Side-chain requirements of a minibinder against an actinomycete septum formation-related domain

The surface that the binder covers on this target, a septum formation-related domain-containing protein from Actinomycetes, is built from beta strands and the loops and helical segments around them. It mixes aromatic and aliphatic side chains with many acidic ones. The binder is a 75-residue miniprotein of three helices.

Target sequence: MKNIMARRVLAAGFAIAAATTLAACGEDEPTRDADNKITESGEARADAIEVGDCVNEPDGTEFTSVSAVPCDESHDYEIIHEFELDGDEYDEDAIFTQAEETCVDEFETFAGISYDESVLDWDVFYPNDVAWDSGDHSAKCIIFDTEGPVEGSLEGAAR

Starting binder sequence: MSEWEAGILALRILMRILEKEREGMSVAERKERLRELREEFREALREELKRSPPGERREVYLRVLERFRRRAEAQ

Folding the sequences together gives this model.
């Protein structure tokens, strides 16, 4: 058994040895199937989150990772698109202008209903200035329900 | 992880603030109000960064987030 679930490998030892290689400790990363879909929840950094993943906000005020979960489980956000931000300088207003253009269009494609007609909402995950200066110009569009978490992907939800 | 200031804002906290305000709002009005709250959070962050030494973005983010958390919890 594990706190932040492991893989399955849930046990151990090498002869014993499996213990140190199979049940190694620290935060367990999510498990993915052959289609790259998450099948067991885990903690992941922002840069390891991929389009199609479902995530929950971190607990508390520490934002070192997100909880990545199977989309058929309760989740706060679903990643629907990833794109490169333009521009030479870190500029949040320019970032949100680009995100609005891109994520609203991707929202309609993904959900099957325009943003203005939908009860669902979008937002963007984007790098901070430190990550930007190190070369990370990647942004992720998310979809969510303002009424609270959902179960199941919102693809085609048309609501 | 400083890391998560970009885009993974604590939307749940902002949605709790919205929940306290949203009586009588349409879906469109709630979505617009949440957009306003997200901008309010970003502006608070920008103003605090102007007043802080370089390199303290994480500490500034946590302070601003806690301010919004207290607002979400206030009665």
């Amino acid at each position: 058994m594990k706190n932040i679930m492991a893989r399955r490998v849930l046990a151990a030892g090498f002869a014993i040895a499996a213990a140190t290689t199979l049940a190694a400790c620290g935060e367990d990363e999510p498990t993915r199937d052959a289609d790259n879909k998450i099948t067991e929840s885990g903690e992941a950094r922002a840069d390891a989150i991929e389009v199609g993943d479902c995530v929950n906000e971190p607990d508390g005020t520490e934002f070192t990772s997100v909880s990545a979960v199977p989309c058929d489980e309760s989740h706060d956000y679903e990643i629907i698109h990833e794109f490169e931000l333009d521009g030479d300088e870190y500029d949040e207003d320019a970032i949100f202008t680009q995100a609005e253009e891109t994520c609203v269009d991707e929202f309609e494609t993904f959900a099957g209903i325009s943003y203005d007609e939908s009860v669902l909402d979008w937002d963007v995950f984007y790098p901070n200035d430190v990550a930007w200066d190190s070369g990370d110009h990647s942004a992720k569009c998310i979809i969510f329900d303002t009424e609270g978490p959902v179960e199941g992907s919102l693809e085609g939800a048309a609501r | 992880m400083s890391e998560w200031e970009a885009g993974i804002l604590a939307l749940r906290i902002l949605m709790r603030i919205l929940e306290k305000e949203r009586e009588g709002m349409s879906v469109a009005e709630r979505k617009e109000r949440l957009r306003e709250l997200r901008e309010e959070f970003r502006e608070a962050l920008r103003e605090e960064l102007k007043r802080s030494p370089p390199g303290e973005r994480r500490e500034v983010y946590l302070r601003v987030l806690e301010r919004f958390r207290r607002r979400a919890e206030a009665q």

All structures and binding effects described here come from computation, and none is an experimental measurement. Each round mutates the best design so far and is compared with it; mutations always refer to the binder and are carried forward only where stated.

1. Arg42Trp is predicted to leave binding about the same. In binder helix 2, the arginine rests against target Phe96, whereas the tryptophan finds no lasting partner. Elsewhere, binder Leu9 gains contact with target Pro58. The Phe96 contact therefore appears dispensable or easily offset.

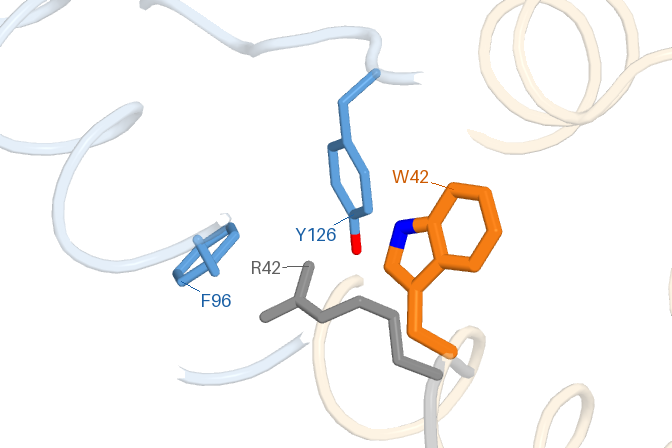
Arg42Trp near target Phe96 and Tyr126, with the old side chain in gray, the new one in orange and target residues in blue. In every panel, a dashed line is a polar contact in that particular model; a bond that most other predictions lack is treated as absent in the text.

2. Met1Leu/Glu5Arg is expected to reduce affinity sharply. Binder Met1, in the N-terminal loop, lies against target Phe63, while Glu5 in helix 1 has no consistent contact. The variant cannot be placed reliably on the target, so contacts do not explain the loss, and neither mutation can be singled out.

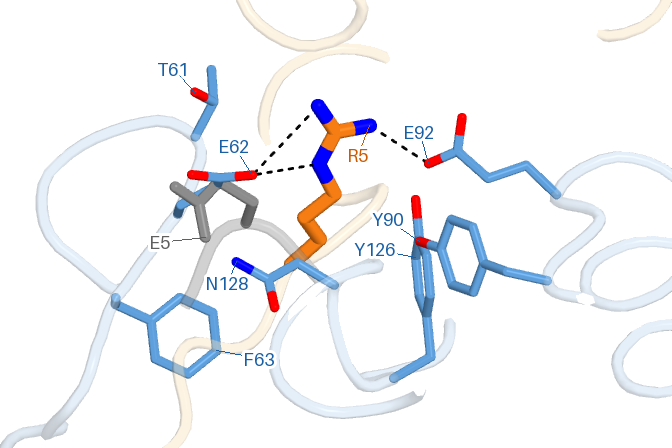
Glu5Arg, with target residues including Glu62, Phe63 and Glu92.

3. Gly7Gln is predicted to improve binding and is carried forward. The glycine in binder helix 1 only grazes target Phe125. Glutamine reaches across to lie against target Phe125 and Tyr126 and hydrogen bonds to the Tyr126 backbone, probably filling unused space while giving its amide a partner.

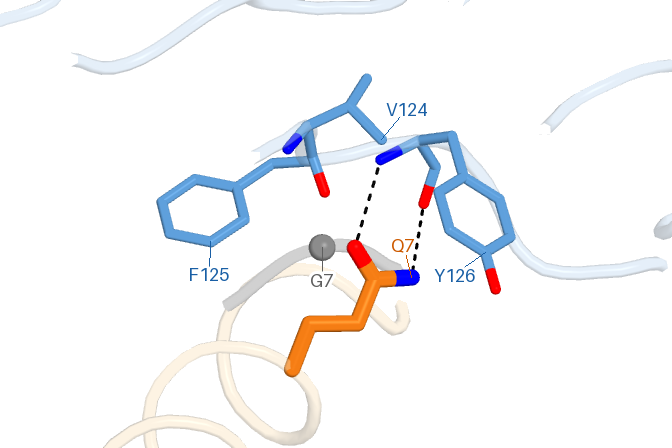
Gly7Gln beside target Val124, Phe125 and Tyr126.

4. Arg22Lys/Arg30Val outperforms the best design so far in silico, and both mutations are kept. The arginines, in binder helices 1 and 2, each form a salt bridge with target Glu147. Afterwards, Lys22 only brushes target Thr146 and Glu147, while Val30 sits against Thr146. Compact packing may serve better than long cations sharing a carboxylate, although the individual contributions are unresolved.

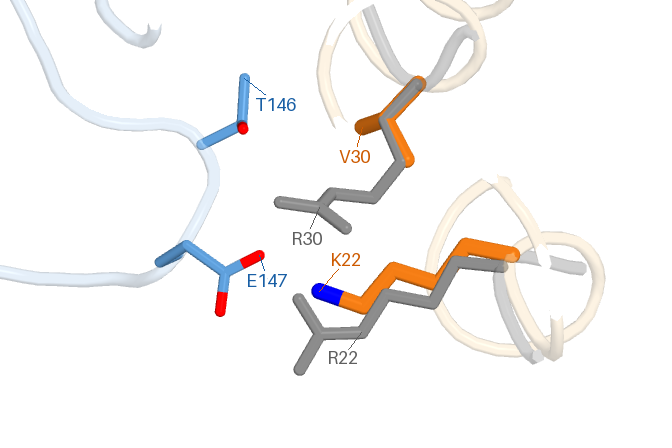
Arg22Lys/Arg30Val beside target Thr146 and Glu147.

5. Trp4Pro is expected to enhance affinity and is retained. At the start of binder helix 1, tryptophan touches target Ala46, Ile49, Phe125 and Lys140; proline keeps only Ala46. However, binder Glu5 now also meets Ala46, and binder Arg12 hydrogen bonds to the backbone of target Pro58 and Gly60. Removing the bulky indole may let the helix settle, and proline is generally well tolerated in a first helical turn.

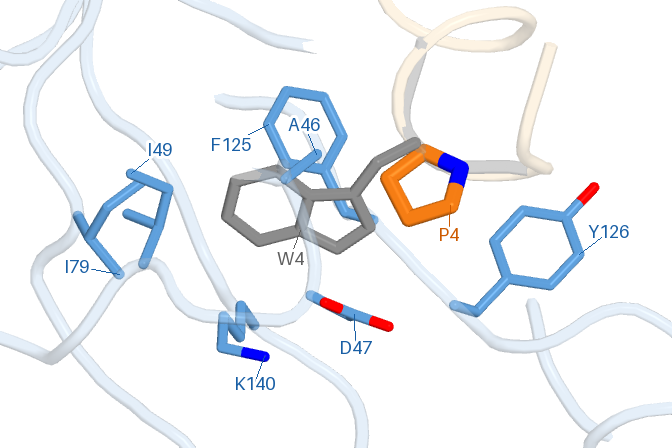
Trp4Pro among target residues including Ala46, Ile49, Phe125 and Lys140.

6. Lys31His is predicted to impair binding severely. From binder helix 2, the lysine hydrogen bonds to the backbone of target Tyr115, Ser118 and Leu120 and lies along Tyr115, Leu120 and Asp121. The variant has no dependable bound arrangement. Histidine, shorter and mostly uncharged, probably cannot replace an ammonium group nestled among backbone carbonyls.

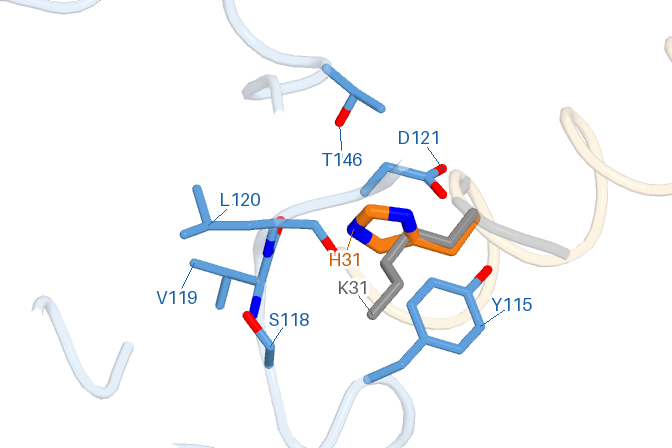
Lys31His overlaid on the earlier pose, near target Tyr115, Ser118, Leu120 and Asp121.

7. Arg12Ser is predicted to boost binding and joins the best design so far. In binder helix 1, serine gives up the arginine's hydrogen bonds to target Pro58 and Gly60, stays against Glu57, and hydrogen bonds to Tyr77 through both its side chain and its backbone. The binder shifts: its Ala6 meets target Phe63, its Ile8 meets Val66, and its Arg16 pairs with Glu57, while some contacts lapse, including the salt bridge from binder Arg46 to target Asp93. A small polar residue plausibly allows a closer fit.

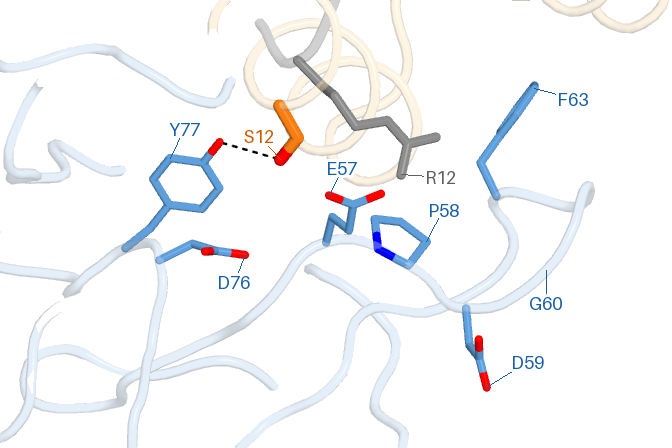
Arg12Ser, with target residues including Glu57, Pro58, Gly60 and Tyr77.

8. With Ser2Arg, expected affinity is essentially unchanged. Serine in the binder's N-terminal loop has no stable contact, whereas arginine forms salt bridges with target Asp47 and Asp136 but approaches target Arg45. That repulsion, with the loss of contacts from binder Arg57 to target Asp129 and binder Tyr61 to target Phe63, may cancel any gain.

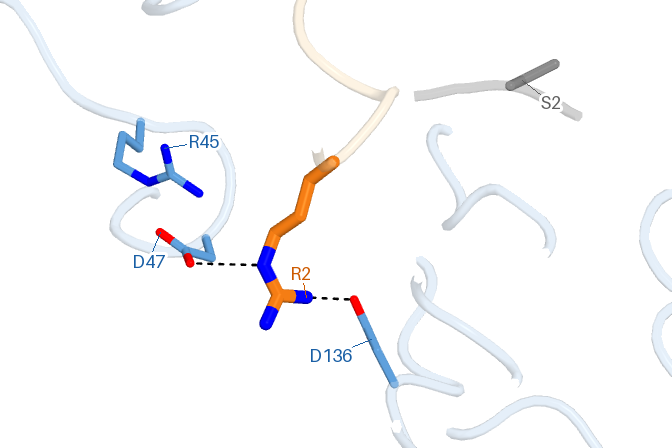
Ser2Arg near target Arg45, Asp47 and Asp136, with the old binder overlaid on the new pose.

9. Ala6Phe/Lys31Tyr underperforms by a wide margin in silico. It replaces a small helix 1 residue touching target Phe63 and the lysine that engages the backbone of target Tyr115, Ser118 and Leu120. No credible complex emerges. Losing the lysine could suffice, given round 6, but crowding by binder Phe6 may also contribute.

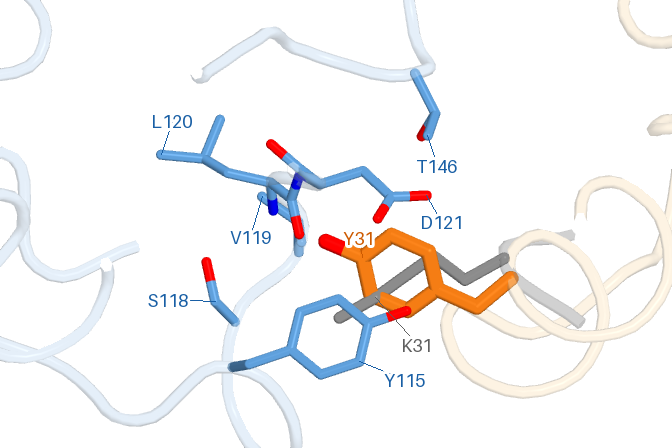
Lys31Tyr superimposed on the earlier pose, near target Tyr115, Ser118, Leu120 and Asp121.

10. Lys31Arg is predicted to diminish binding greatly. The positive charge survives, yet the binder's placement becomes uncertain. Charge alone thus seems insufficient: the backbone of target Tyr115, Ser118 and Leu120 probably accommodates lysine's compact tip better than a broad, flat guanidinium group.

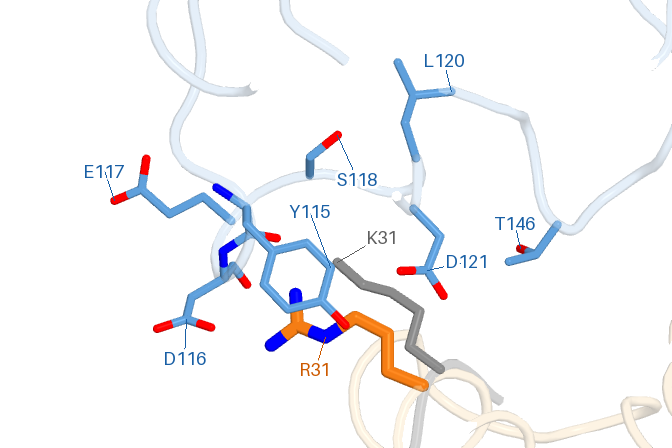
Lys31Arg overlaid on the earlier pose, with target residues including Tyr115, Ser118 and Leu120.

11. Arg58Glu makes no appreciable difference to predicted binding. The charge reversal in binder helix 3 removes a salt bridge with target Glu62 and puts nothing in its place. Contacts from binder Arg38 to target Trp122 and binder Tyr61 to target Phe63 also lapse. The salt bridge apparently contributes little, as is common where water competes for charged groups.

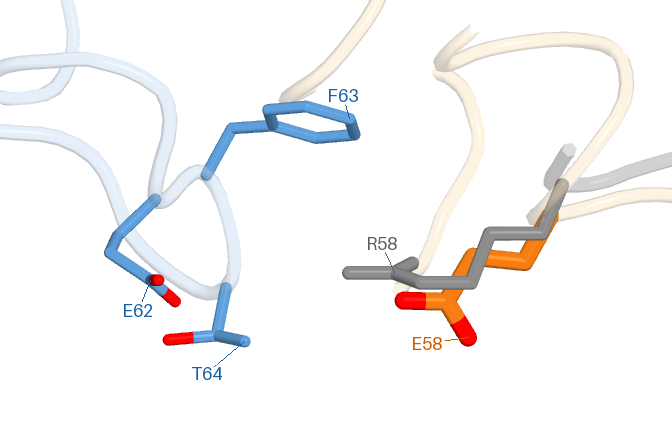
Arg58Glu beside target Glu62, Phe63 and Thr64.

12. Pro4Leu/Leu65Trp performs on a par with the best design so far in silico. Leu4 keeps the proline's current contacts with target Ala46 and Phe125 and adds Ile49 and Val66, while Trp65 in binder helix 3 loses the leucine's contact with target Phe63. Binder Glu5 trades its hydrogen bond to the target backbone at Ala46 for one at Ser65. Gains and losses may balance, and proline itself does not appear essential.

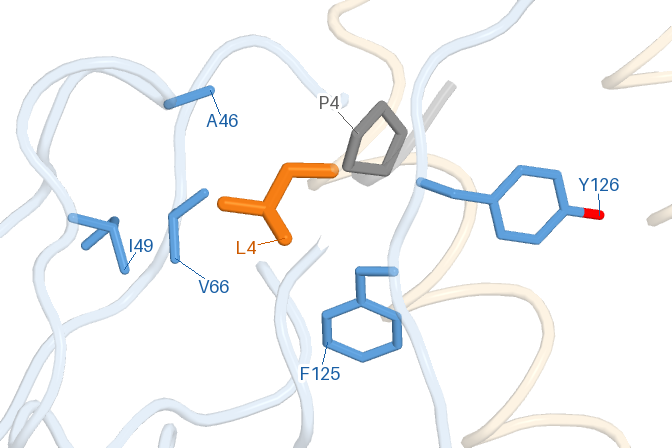
Pro4Leu among target Ala46, Ile49, Val66, Phe125 and Tyr126.

13. Ser12Leu is expected to reduce affinity substantially. Leucine touches target Glu57, Asp76 and Tyr77, but the serine's hydrogen bonds to Tyr77 disappear, and binder Ala6 and Tyr61 leave target Phe63. A larger, nonpolar group beside these carboxylates probably disturbs the seating of helix 1 while offering no polar compensation.

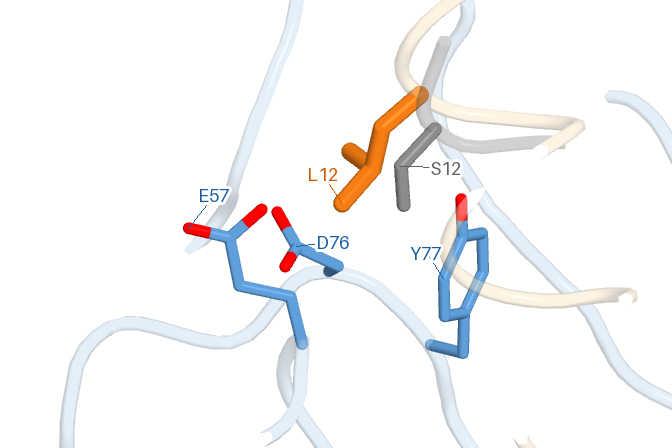
Ser12Leu beside target Glu57, Asp76 and Tyr77.

14. Leu34Arg leaves predicted binding roughly level. In binder helix 2, arginine preserves the leucine's contact with target Phe144, adds salt bridges with Asp121 and Asp123, and hydrogen bonds to the Trp122 backbone. Binder Arg38 loses that same backbone bond, while binder Arg42 pairs with target Glu92 and Asp93. The new interactions may merely repay the cost of desolvating a charge and competing with Arg38.

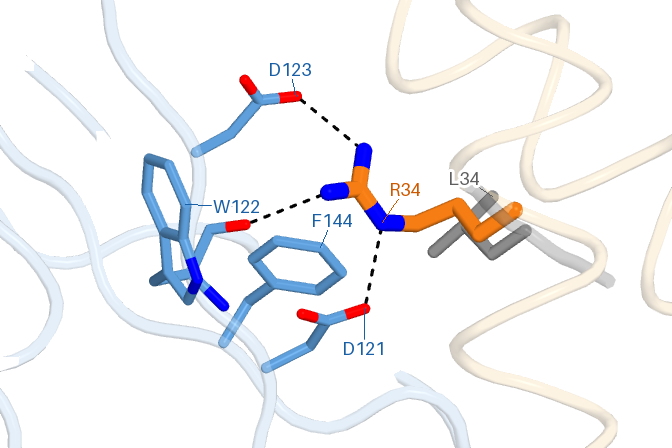
Leu34Arg with target Asp121, Trp122, Asp123 and Phe144.

15. Ile8Tyr/Lys22Asn is predicted to impair binding markedly. Beforehand, Ile8 in binder helix 1 is surrounded by target Glu57, Pro58, Val66, Tyr77 and Phe125, and Lys22 by now bonds to the target Thr146 backbone and pairs with Glu147. The variant yields no trustworthy pose. Tyrosine may overfill the isoleucine's space, but that effect cannot be separated from loss of the lysine.

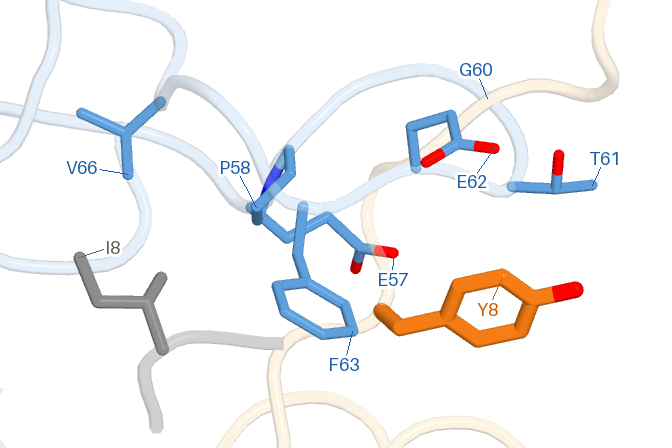
Ile8Tyr superimposed on the earlier pose, with target residues including Glu57, Pro58 and Val66.

16. For Met15Leu/Arg58Glu, expected affinity stays about the same. Leucine in binder helix 1 maintains the methionine's contacts with target Phe144 and Thr146 and also reaches Tyr77, while Glu58 again forgoes the salt bridge with target Glu62. Since Arg58Glu alone is neutral, position 15 appears to accept either hydrophobic residue.

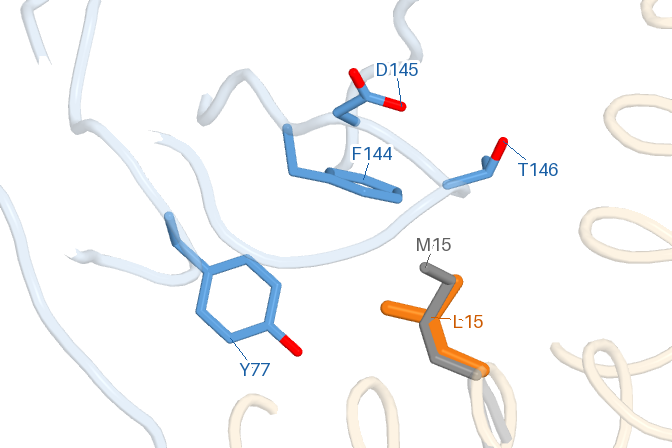
Met15Leu beside target Tyr77, Phe144, Asp145 and Thr146.

17. Leu11Arg/Met15Leu strongly underperforms the best design so far in silico. Leu11 in binder helix 1 lies against target Tyr77, Asp123 and Phe144; arginine keeps these neighbours, adds Ile142 and forms a salt bridge with Asp123. Leu15 still meets target Phe144 and Thr146. Polar contacts elsewhere rearrange, with binder Glu3 losing its hydrogen bond to target Asn128 and nearing the like-charged Glu92. Because Met15Leu is tolerated in round 16, the likelier cause is Leu11Arg, perhaps through burial of a charge among hydrophobic groups.

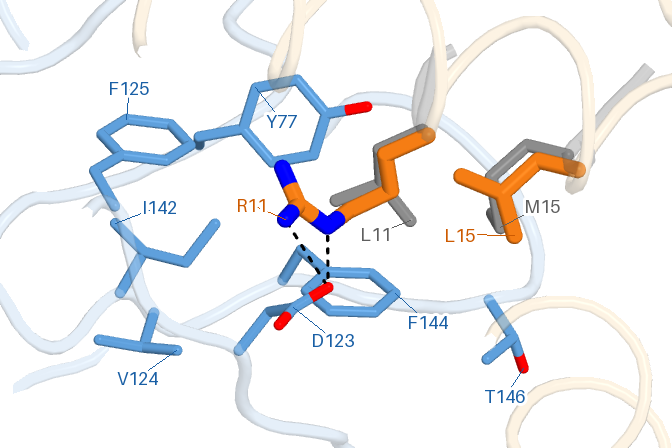
Leu11Arg/Met15Leu, with target residues including Tyr77, Asp123, Ile142 and Phe144.

18. Met1Gln is predicted to have little effect on binding. At the binder's N terminus, either residue only skims target Asn128, which suggests a permissive position in this pose. Binder Leu11 gains contact with target Phe125, and binder Arg38 loses its hydrogen bond to the target Trp122 backbone.

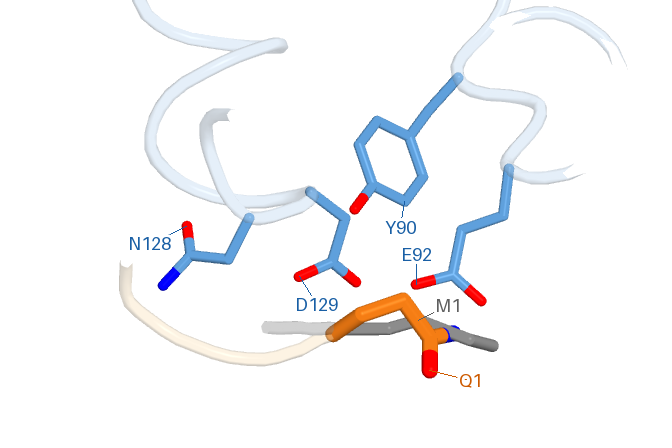
Met1Gln near target Tyr90, Glu92, Asn128 and Asp129.

19. Arg16Phe/Leu62Ile is predicted to diminish binding steeply. Arg16 in binder helix 1 forms a salt bridge with target Glu57, and Leu62 in helix 3 leans on target Phe63; the variant has no well-defined placement. Phenylalanine cannot pair with a carboxylate, and beta-branched isoleucine may alter helix packing, so either or both could be responsible.

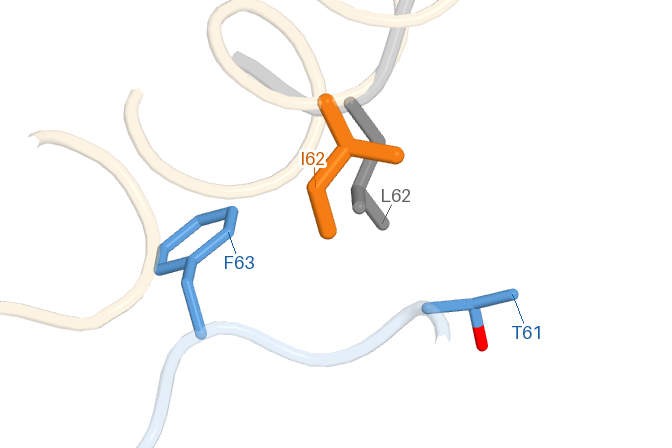
Leu62Ile overlaid on the earlier pose, beside target Thr61 and Phe63.

The best design overall is that of round 7, which carries Trp4Pro/Gly7Gln/Arg12Ser/Arg22Lys/Arg30Val. It far outperforms the starting design in silico, and its interface is modelled with confidence.

Final binder sequence: MSEPEAQILALSILMRILEKEKEGMSVAEVKERLRELREEFREALREELKRSPPGERREVYLRVLERFRRRAEAQ

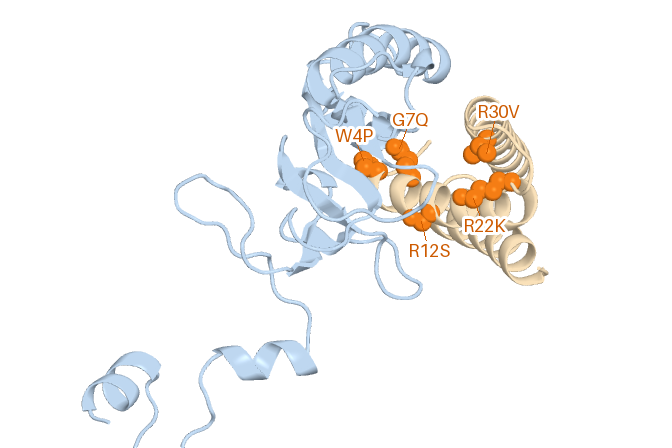
The final complex, with the target in pale blue, the binder in pale orange and side chains that differ from the start as orange spheres.

The predictions favor a binder whose first helix lies closely along target Val66, Tyr77, Phe125 and Phe144, presenting medium-sized hydrophobic side chains: isoleucine at position 8, leucine at 11, and methionine or leucine at 15. Around these, they favor glutamine at 7 to reach the target Tyr126 backbone, a small polar serine at 12 to bond with target Tyr77, and something less bulky than tryptophan at 4. In helix 2, the clearest preference is for lysine at 31, facing the backbone of target Tyr115, Ser118 and Leu120. Near target Thr146 and Glu147, binder Lys22 and Val30 are preferred as a pair to arginines.

The predictions disfavor replacing binder Lys31, even with arginine, placing leucine at 12 and, most likely, putting a charge at 11. Tyrosine at 8 and loss of Arg16 also warrant caution, although each is tested only alongside another mutation. Binder positions 2, 34, 42 and 58 tolerate the substitutions tried. Despite the acidity of this surface, extra salt bridges do not by themselves improve predicted binding, which seems to depend more on close fit and well-placed hydrogen bonds.